# Shaping a minibinder against an HNH homing endonuclease

The target, an HNH homing endonuclease from Pagevirus: MKKLTFEFNPAPKPNYKRSKPTAKERGKFSSETILNIHIRDNGKCVCCGSGRVEAVPHHVIFRSQGGTGTEDNGVLVCSPCHLWAHGRADGPNGEPFNEGRKWFENYREENLL

The starting binder, 68 residues long: SPNYYALFYKDDDGKPRVLLIDENDNAEIVDYRLEGDIVTFIDDKGEETEMELDEVYEQFEVHYILLQ

This is the structural model for those sequences.
Amino acid sequence: MKKLTFEFNPAPKPNYKRSKPTAKERGKFSSETILNIHIRDNGKCVCCGSGRVEAVPHHVIFRSQGGTGTEDNGVLVCSPCHLWAHGRADGPNGEPFNEGRKWFENYREENLL
Amino acid sequence: SPNYYALFYKDDDGKPRVLLIDENDNAEIVDYRLEGDIVTFIDDKGEETEMELDEVYEQFEVHYILLQ
């Protein structure tokens, strides 16, 4: 069998860190934090239970609002629930678009803190 | 800590998937299949990349989510 050779960087990322602020300083999740969140949440969206989750967890306290890149600020979400968290779609049970952000903040307070 | 992680799991429909995390904290979920000792990763465009299972264990810290 002929083995295909490749450099396994499945998502090469542009380096945005010209001034060298750390990912922690800007609230980015580290590799270990991403892994741990996926294991904690059992590969499922914490809101609707779907296994079709985004690879990068959602910041419950938004990065733009000072949210940290820590395990207690990240949750697995599917794309529809992620849109709800940002107020861009109604929730999975028809909840109003503007209630999603608080839903996730309450989830964090009750389950991660 | 390792710079590369692979988390193997199955989605809602039982479809085999793997979360891949690289040294720059990038994460991606792709499909996979295992045939003998060859893991084939399949991206969202259907492009396939083959890797020997021994090479997977050499390149990644490998984890699994067990079915419940």

The site includes a helical face of the target (S31, I34, L35, H38), its N-terminal stretch (F6, F8) and a loop running from G49 to V56. The binder meets it mostly with β-strands. All structures and outcomes here are predicted by a model, and none is measured. Mutations always refer to the binder, and each design is compared with the current lead, initially the starting binder.

## The helical face and its neighboring loop

How do N24D, D25G and H63Y affect binding strength? It is predicted to stay about the same, so the current lead stands. Glycine removes a side chain lying against target S30 and S31 but keeps a backbone hydrogen bond to S31. The binder shifts, and its E23 gains another. Binder D24 and Y63 keep their predecessors' partners, target K28 and L35.

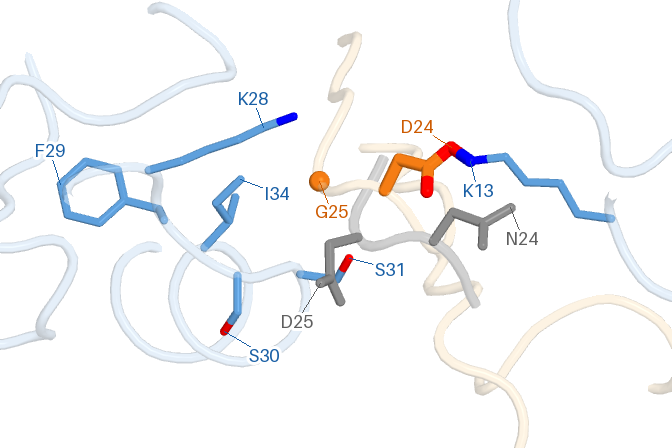
D25G and N24D near target K28, S30 and S31, with old side chains gray, new ones orange and target residues blue. Here and below, any dashes link polar atoms that lie close in one sampled model; a bond that most other predictions lack is treated as absent in the text.

Do L7V, D25S and F60L push affinity up or down? Far down, by prediction, with no reliable placement of the binder. Its L7 normally rests on target L35 and H38, D25 on S31, and F60 on F8. The smaller replacements may leave gaps.

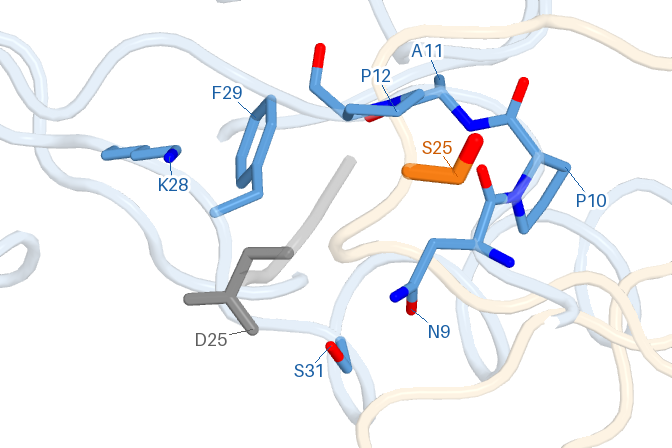
D25S, overlaid on the earlier pose, near target K28, F29 and S31.

Do D12E, E52Y and Q68L compromise recognition? Yes, severely in the model, which finds no convincing complex. Of these positions, only binder D12 has steady contacts, touching target S50 and hydrogen-bonding to the G51 backbone. Glutamate keeps the charge but may overshoot that bond.

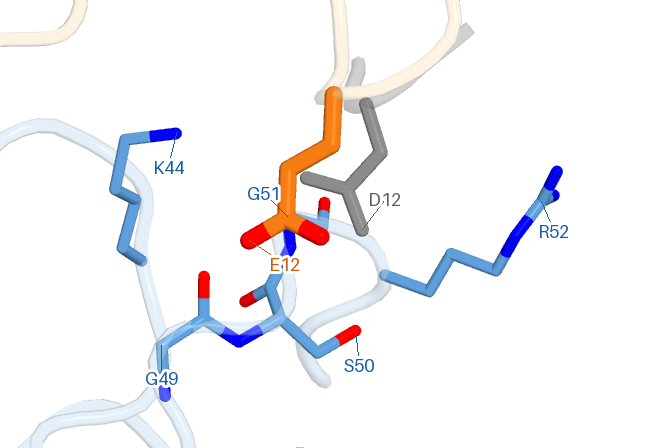
D12E, overlaid on the earlier pose, near target K44, S50 and G51.

Would L7N, L19E, L20Y and E50Q hurt the binder's grip? Yes, the predicted grip is far weaker and the placement uncertain. Binder L7 and L19 ordinarily cover target L35, H38 and A55. Burying polar replacements there probably costs favorable contacts with water.

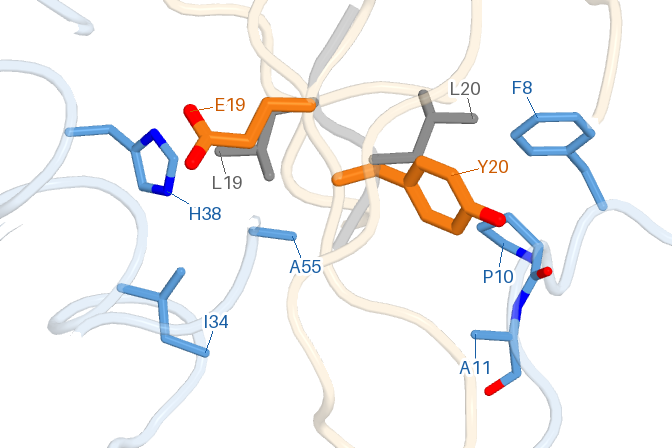
L19E and L20Y, overlaid on the earlier pose, near target F8, H38 and A55.

Is a design with L19M, E52D and E55D better, worse or the same? Far worse in the prediction, with no trustworthy complex. Only binder L19 has steady target partners, H38 and A55. Flexible methionine may fit them less well, though the aspartates could instead disturb the binder's fold.

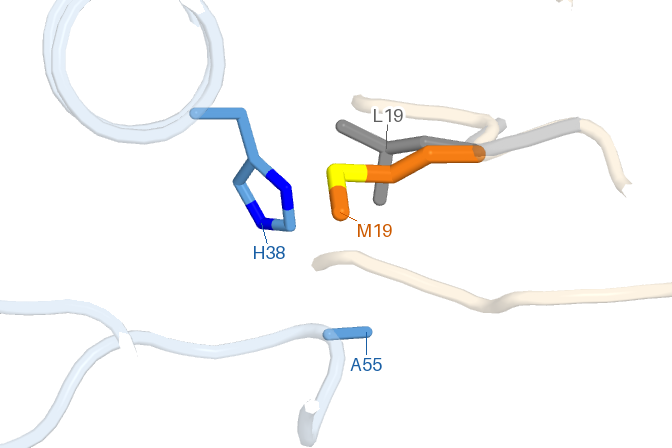
L19M, overlaid on the earlier pose, beside target H38 and A55.

What do Y4S, D11E, L20N and A27M do to binding strength? It is expected to fall sharply, and the model cannot place the binder with confidence. The first three positions only graze the target, whereas binder A27 sits against target I34 and A55, where methionine may lack room.

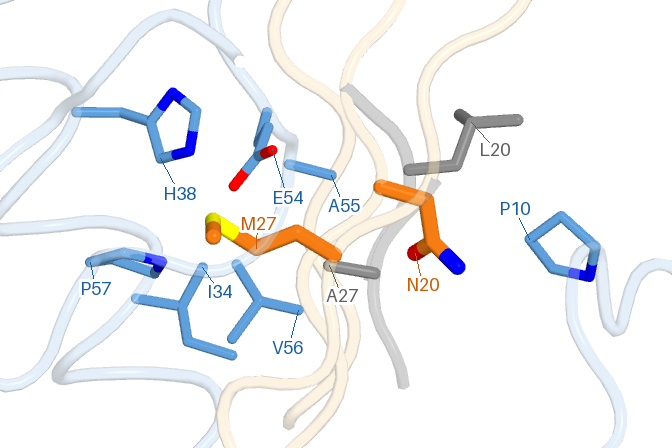
A27M and L20N, overlaid on the earlier pose, near target P10, I34 and A55.

## The edges of the interface

Which way do D25G, I65L and L67Q move affinity? Far up, by prediction, and this design becomes the current lead. Binder L65 reaches target I39 as well as N42, Q67 brushes N42, and G25 keeps its backbone bond to S31, although binder L7 loses target H38. Extra nonpolar coverage of I39 is a plausible cause, but no mutation is tested alone.

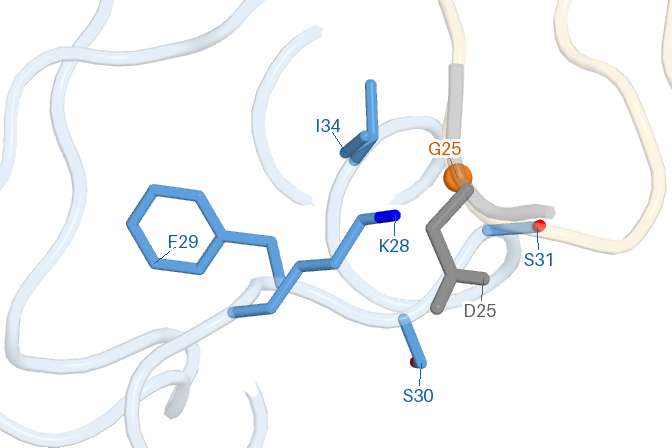
D25G near target S30, S31 and I34.

Is recognition compromised by P2S, N24D and L53I? No, predicted recognition is essentially unaffected, and the current lead stays. Binder positions 2 and 53 have no lasting target contact. Position 24 bonds to target K28 through the backbone, which either side chain allows.

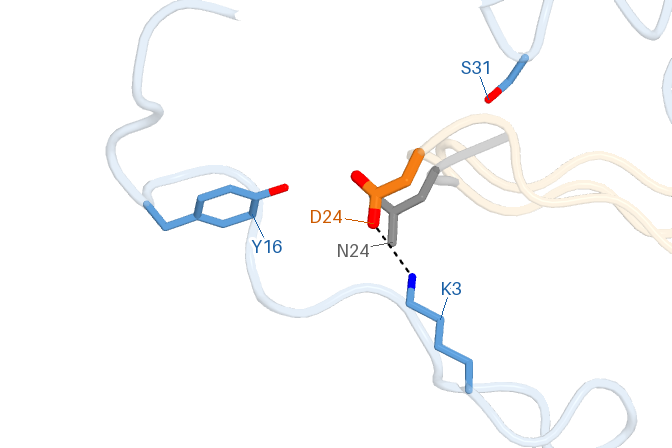
N24D with target K3, Y16 and S31.

Would D12M, N26V and K45Y loosen the grip? Yes, modelled binding weakens. Methionine cannot replace the binder aspartate's hydrogen bond to target G51 and only skims that loop. Binder Y45 gains target K2, and binder Y4 and F60 gain F6, apparently without making up the loss.

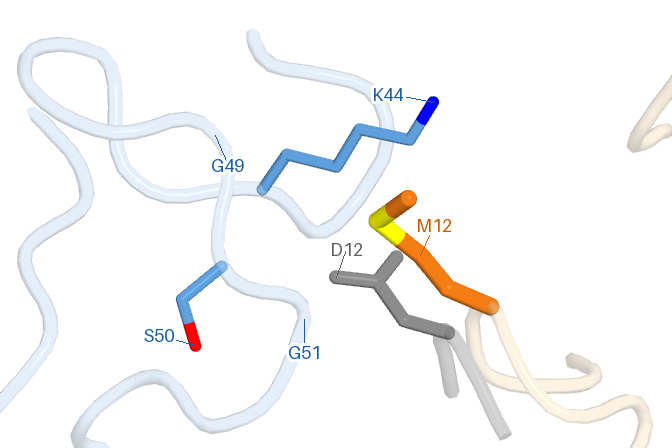
D12M beside target K44, G49, S50 and G51.

Do E28I, H63Y and L66N make the design better, worse or the same? Better, the model predicts, and it becomes the current lead. Binder position 28 trades contact with target L4 and F6, and hydrogen bonds to T5, for contact with F8, whose ring suits a nonpolar neighbor. Binder Y63 stays on target L35, and N66 still grazes N42. Binder D22, F41 and M51 also gain contacts along the target's N-terminal stretch, so the benefit may be distributed.

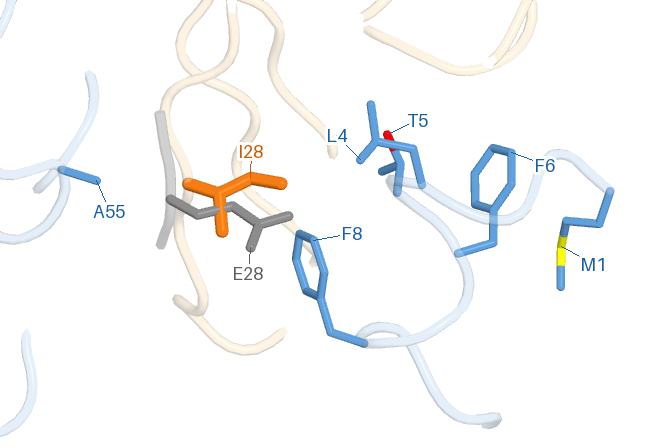
E28I near target L4, T5, F6 and F8.

How does binding strength respond to P2S, N24D, E50P and E52T? Predicted strength increases, making this the current lead. Binder P50 lightly meets target K2 as binder M51 leaves it, and binder L7 regains target H38. P2S and N24D appeared earlier in a neutral design, which points toward E50P or E52T, though their sparse contacts explain little.

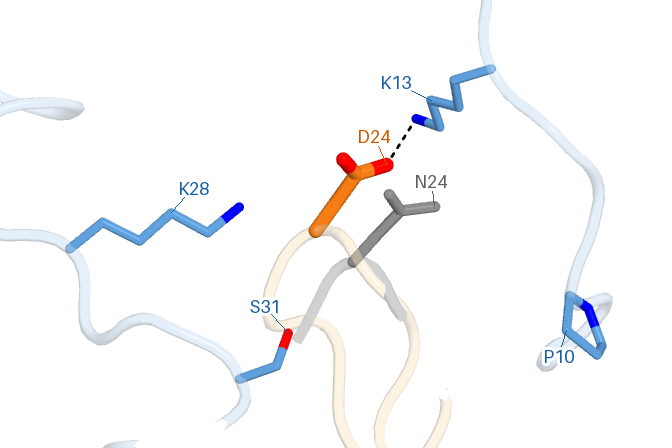
N24D near target K13, K28 and S31.

## The sheet and its nonpolar partners

Do Y4F, L19S and Y63L send affinity up or down? Far down in the model, with no dependable binding arrangement. Serine probably leaves a gap where binder L19 meets target H38 and A55, while Y63L removes a ring from target L35. Binder Y4 only grazes target P10 beforehand.

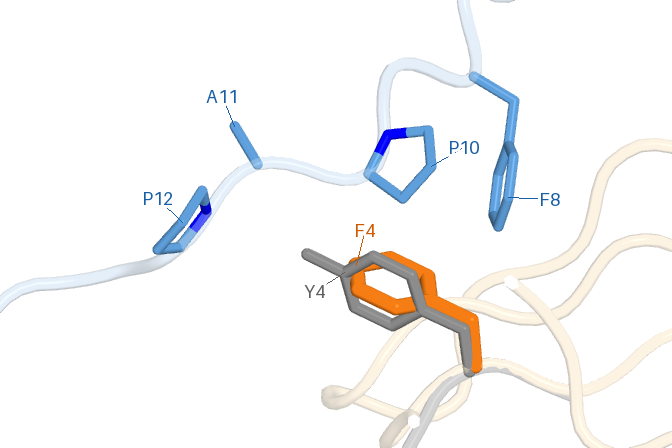
Y4F, overlaid on the earlier pose, near target F8 and P10.

Do Y4L, I21Y and I28M impair recognition? Yes, predicted recognition suffers greatly. Binder L4 settles against target P10, M28 spans F6 and F8, and new hydrogen bonds appear elsewhere. However, binder Y21 loses target I34, Y5 loses L35, and L7 loses H38 and I39. The bulky ring at 21 may pry the sheet from the helix.

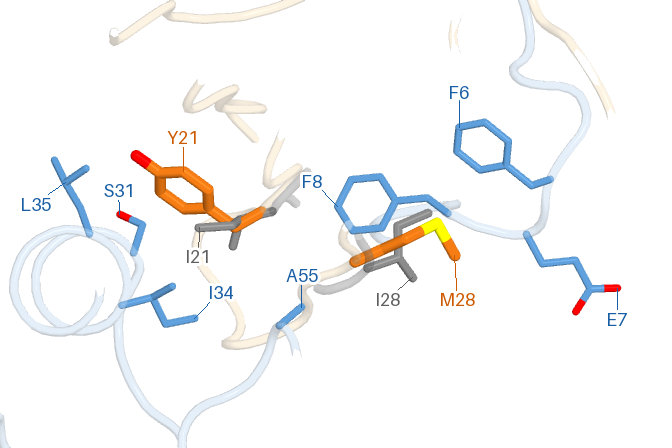
I21Y and I28M near target F6, F8, S31, I34 and L35.

Would L7W, R17K and M51A hurt the grip? Yes, binding is expected to be much weaker. Binder W7 keeps target L35, H38 and I39, and K17 no longer holds a positive charge near target R52, yet binder L65 loses I39. Tryptophan may crowd it out, or alanine at 51 may loosen the fold; the contacts leave this unresolved.

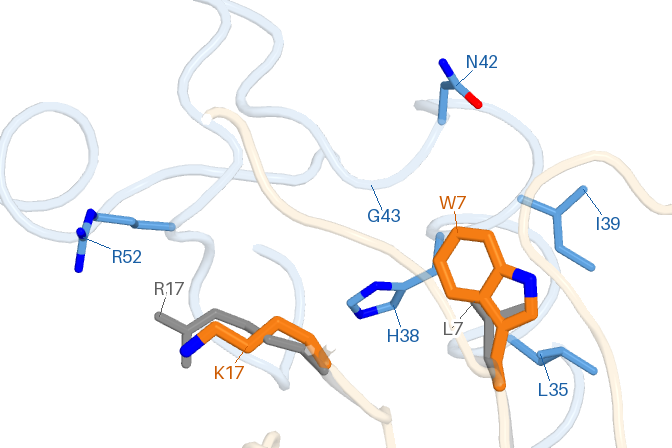
L7W and R17K near target L35, H38, I39 and R52.

Do I28E, L65E and N66L leave the design better, worse or the same? Much worse, by prediction. Binder E28 loses target F6, E65 loses I39 and N42, and the binder shifts, drawing its L7 off H38 and I39. Since positions 28 and 66 merely revert to residues of earlier leads, the main suspect is L65E, which puts charge at a nonpolar contact.

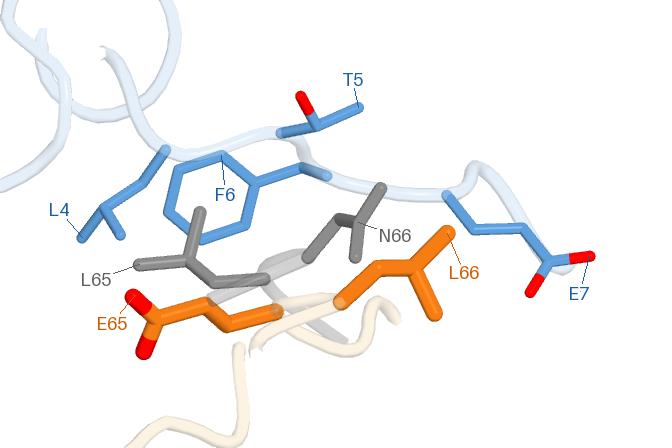
L65E and N66L, with the old binder overlaid on the new pose and target L4, T5, F6 and E7 drawn.

What is the impact of L19Y, L20V, N26F and Y63L? Predicted binding strength drops steeply, and no credible complex emerges. Tyrosine may be too large where binder L19 meets target H38 and A55, and valine too short where binder L20 now meets F6 and F8. The ring against target L35 is also removed.

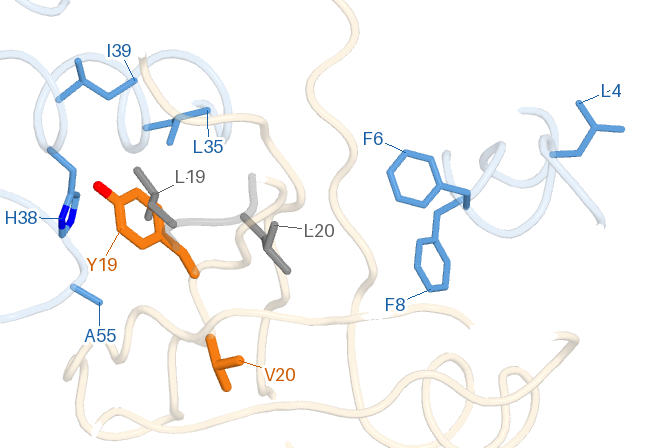
L19Y and L20V near target F6, F8, H38 and A55.

Do Y4F, L20M, A27V and E47L raise or lower affinity? They lower it greatly in the prediction. Binder F4 reaches target F8, M20 keeps F6 and F8, L47 meets T5, and V27 adds I34 and V56, while binder I29 loses target V53. Valine may wedge the strand outward, but these mostly added contacts explain the loss poorly.

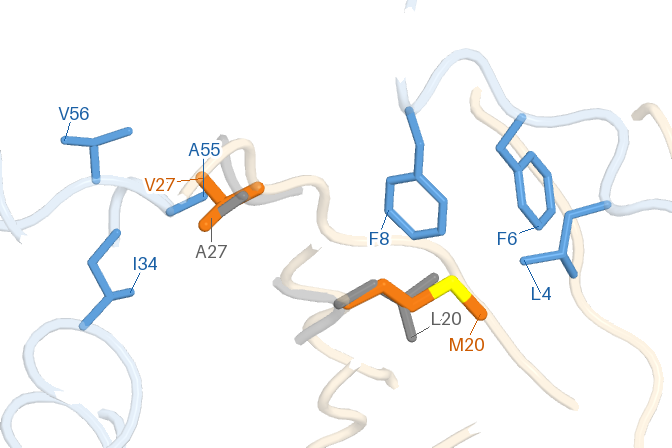
A27V and L20M near target F6, F8, I34, A55 and V56.

## What the target wants

The best design carries P2S, N24D, D25G, E28I, E50P, E52T, H63Y, I65L, L66N and L67Q. It is predicted to bind far better than the start, with a confidently modelled interface.

Its sequence: SSNYYALFYKDDDGKPRVLLIDEDGNAIIVDYRLEGDIVTFIDDKGEETPMTLDEVYEQFEVYYLNQQ

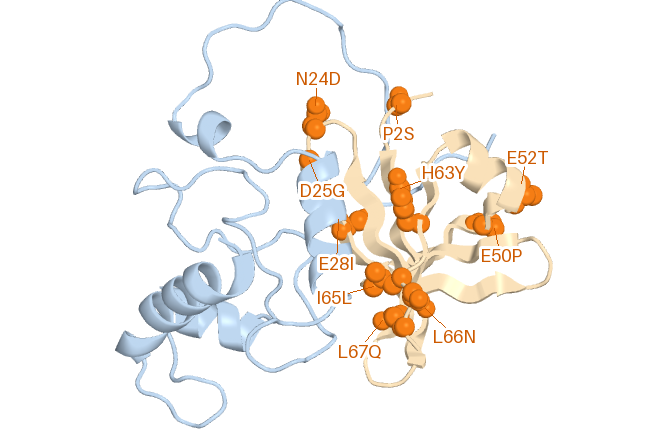
The final complex, with the target pale blue, the binder pale orange and side chains that differ from the start as orange spheres.

The predictions favor medium-sized nonpolar side chains against the target's helix: binder L7, L19, I21 and L65 cover target I34, L35, H38 and I39, with binder Y5 and Y63 flanking L35. Small A27 and branched I29 on the binder suit target A55, while binder L20 and I28 suit the aromatic F6 and F8 patch.

At the rim, they favor keeping binder D12, which bonds to the target's G51 backbone and in the best design pairs with K44, and binder D13, which pairs with target R52. The binder's turn at 22–25 holds target K28 and S31 through backbone bonds and accommodates glycine at 25.

The predictions disfavor polar residues at binder positions 7, 19 and 65, extra bulk at 7, 21 and 27, and every replacement tried at 12 and 19. Because the mutations come in groups, these preferences are inferences, but they suggest that preserving a close fit matters more than adding contacts.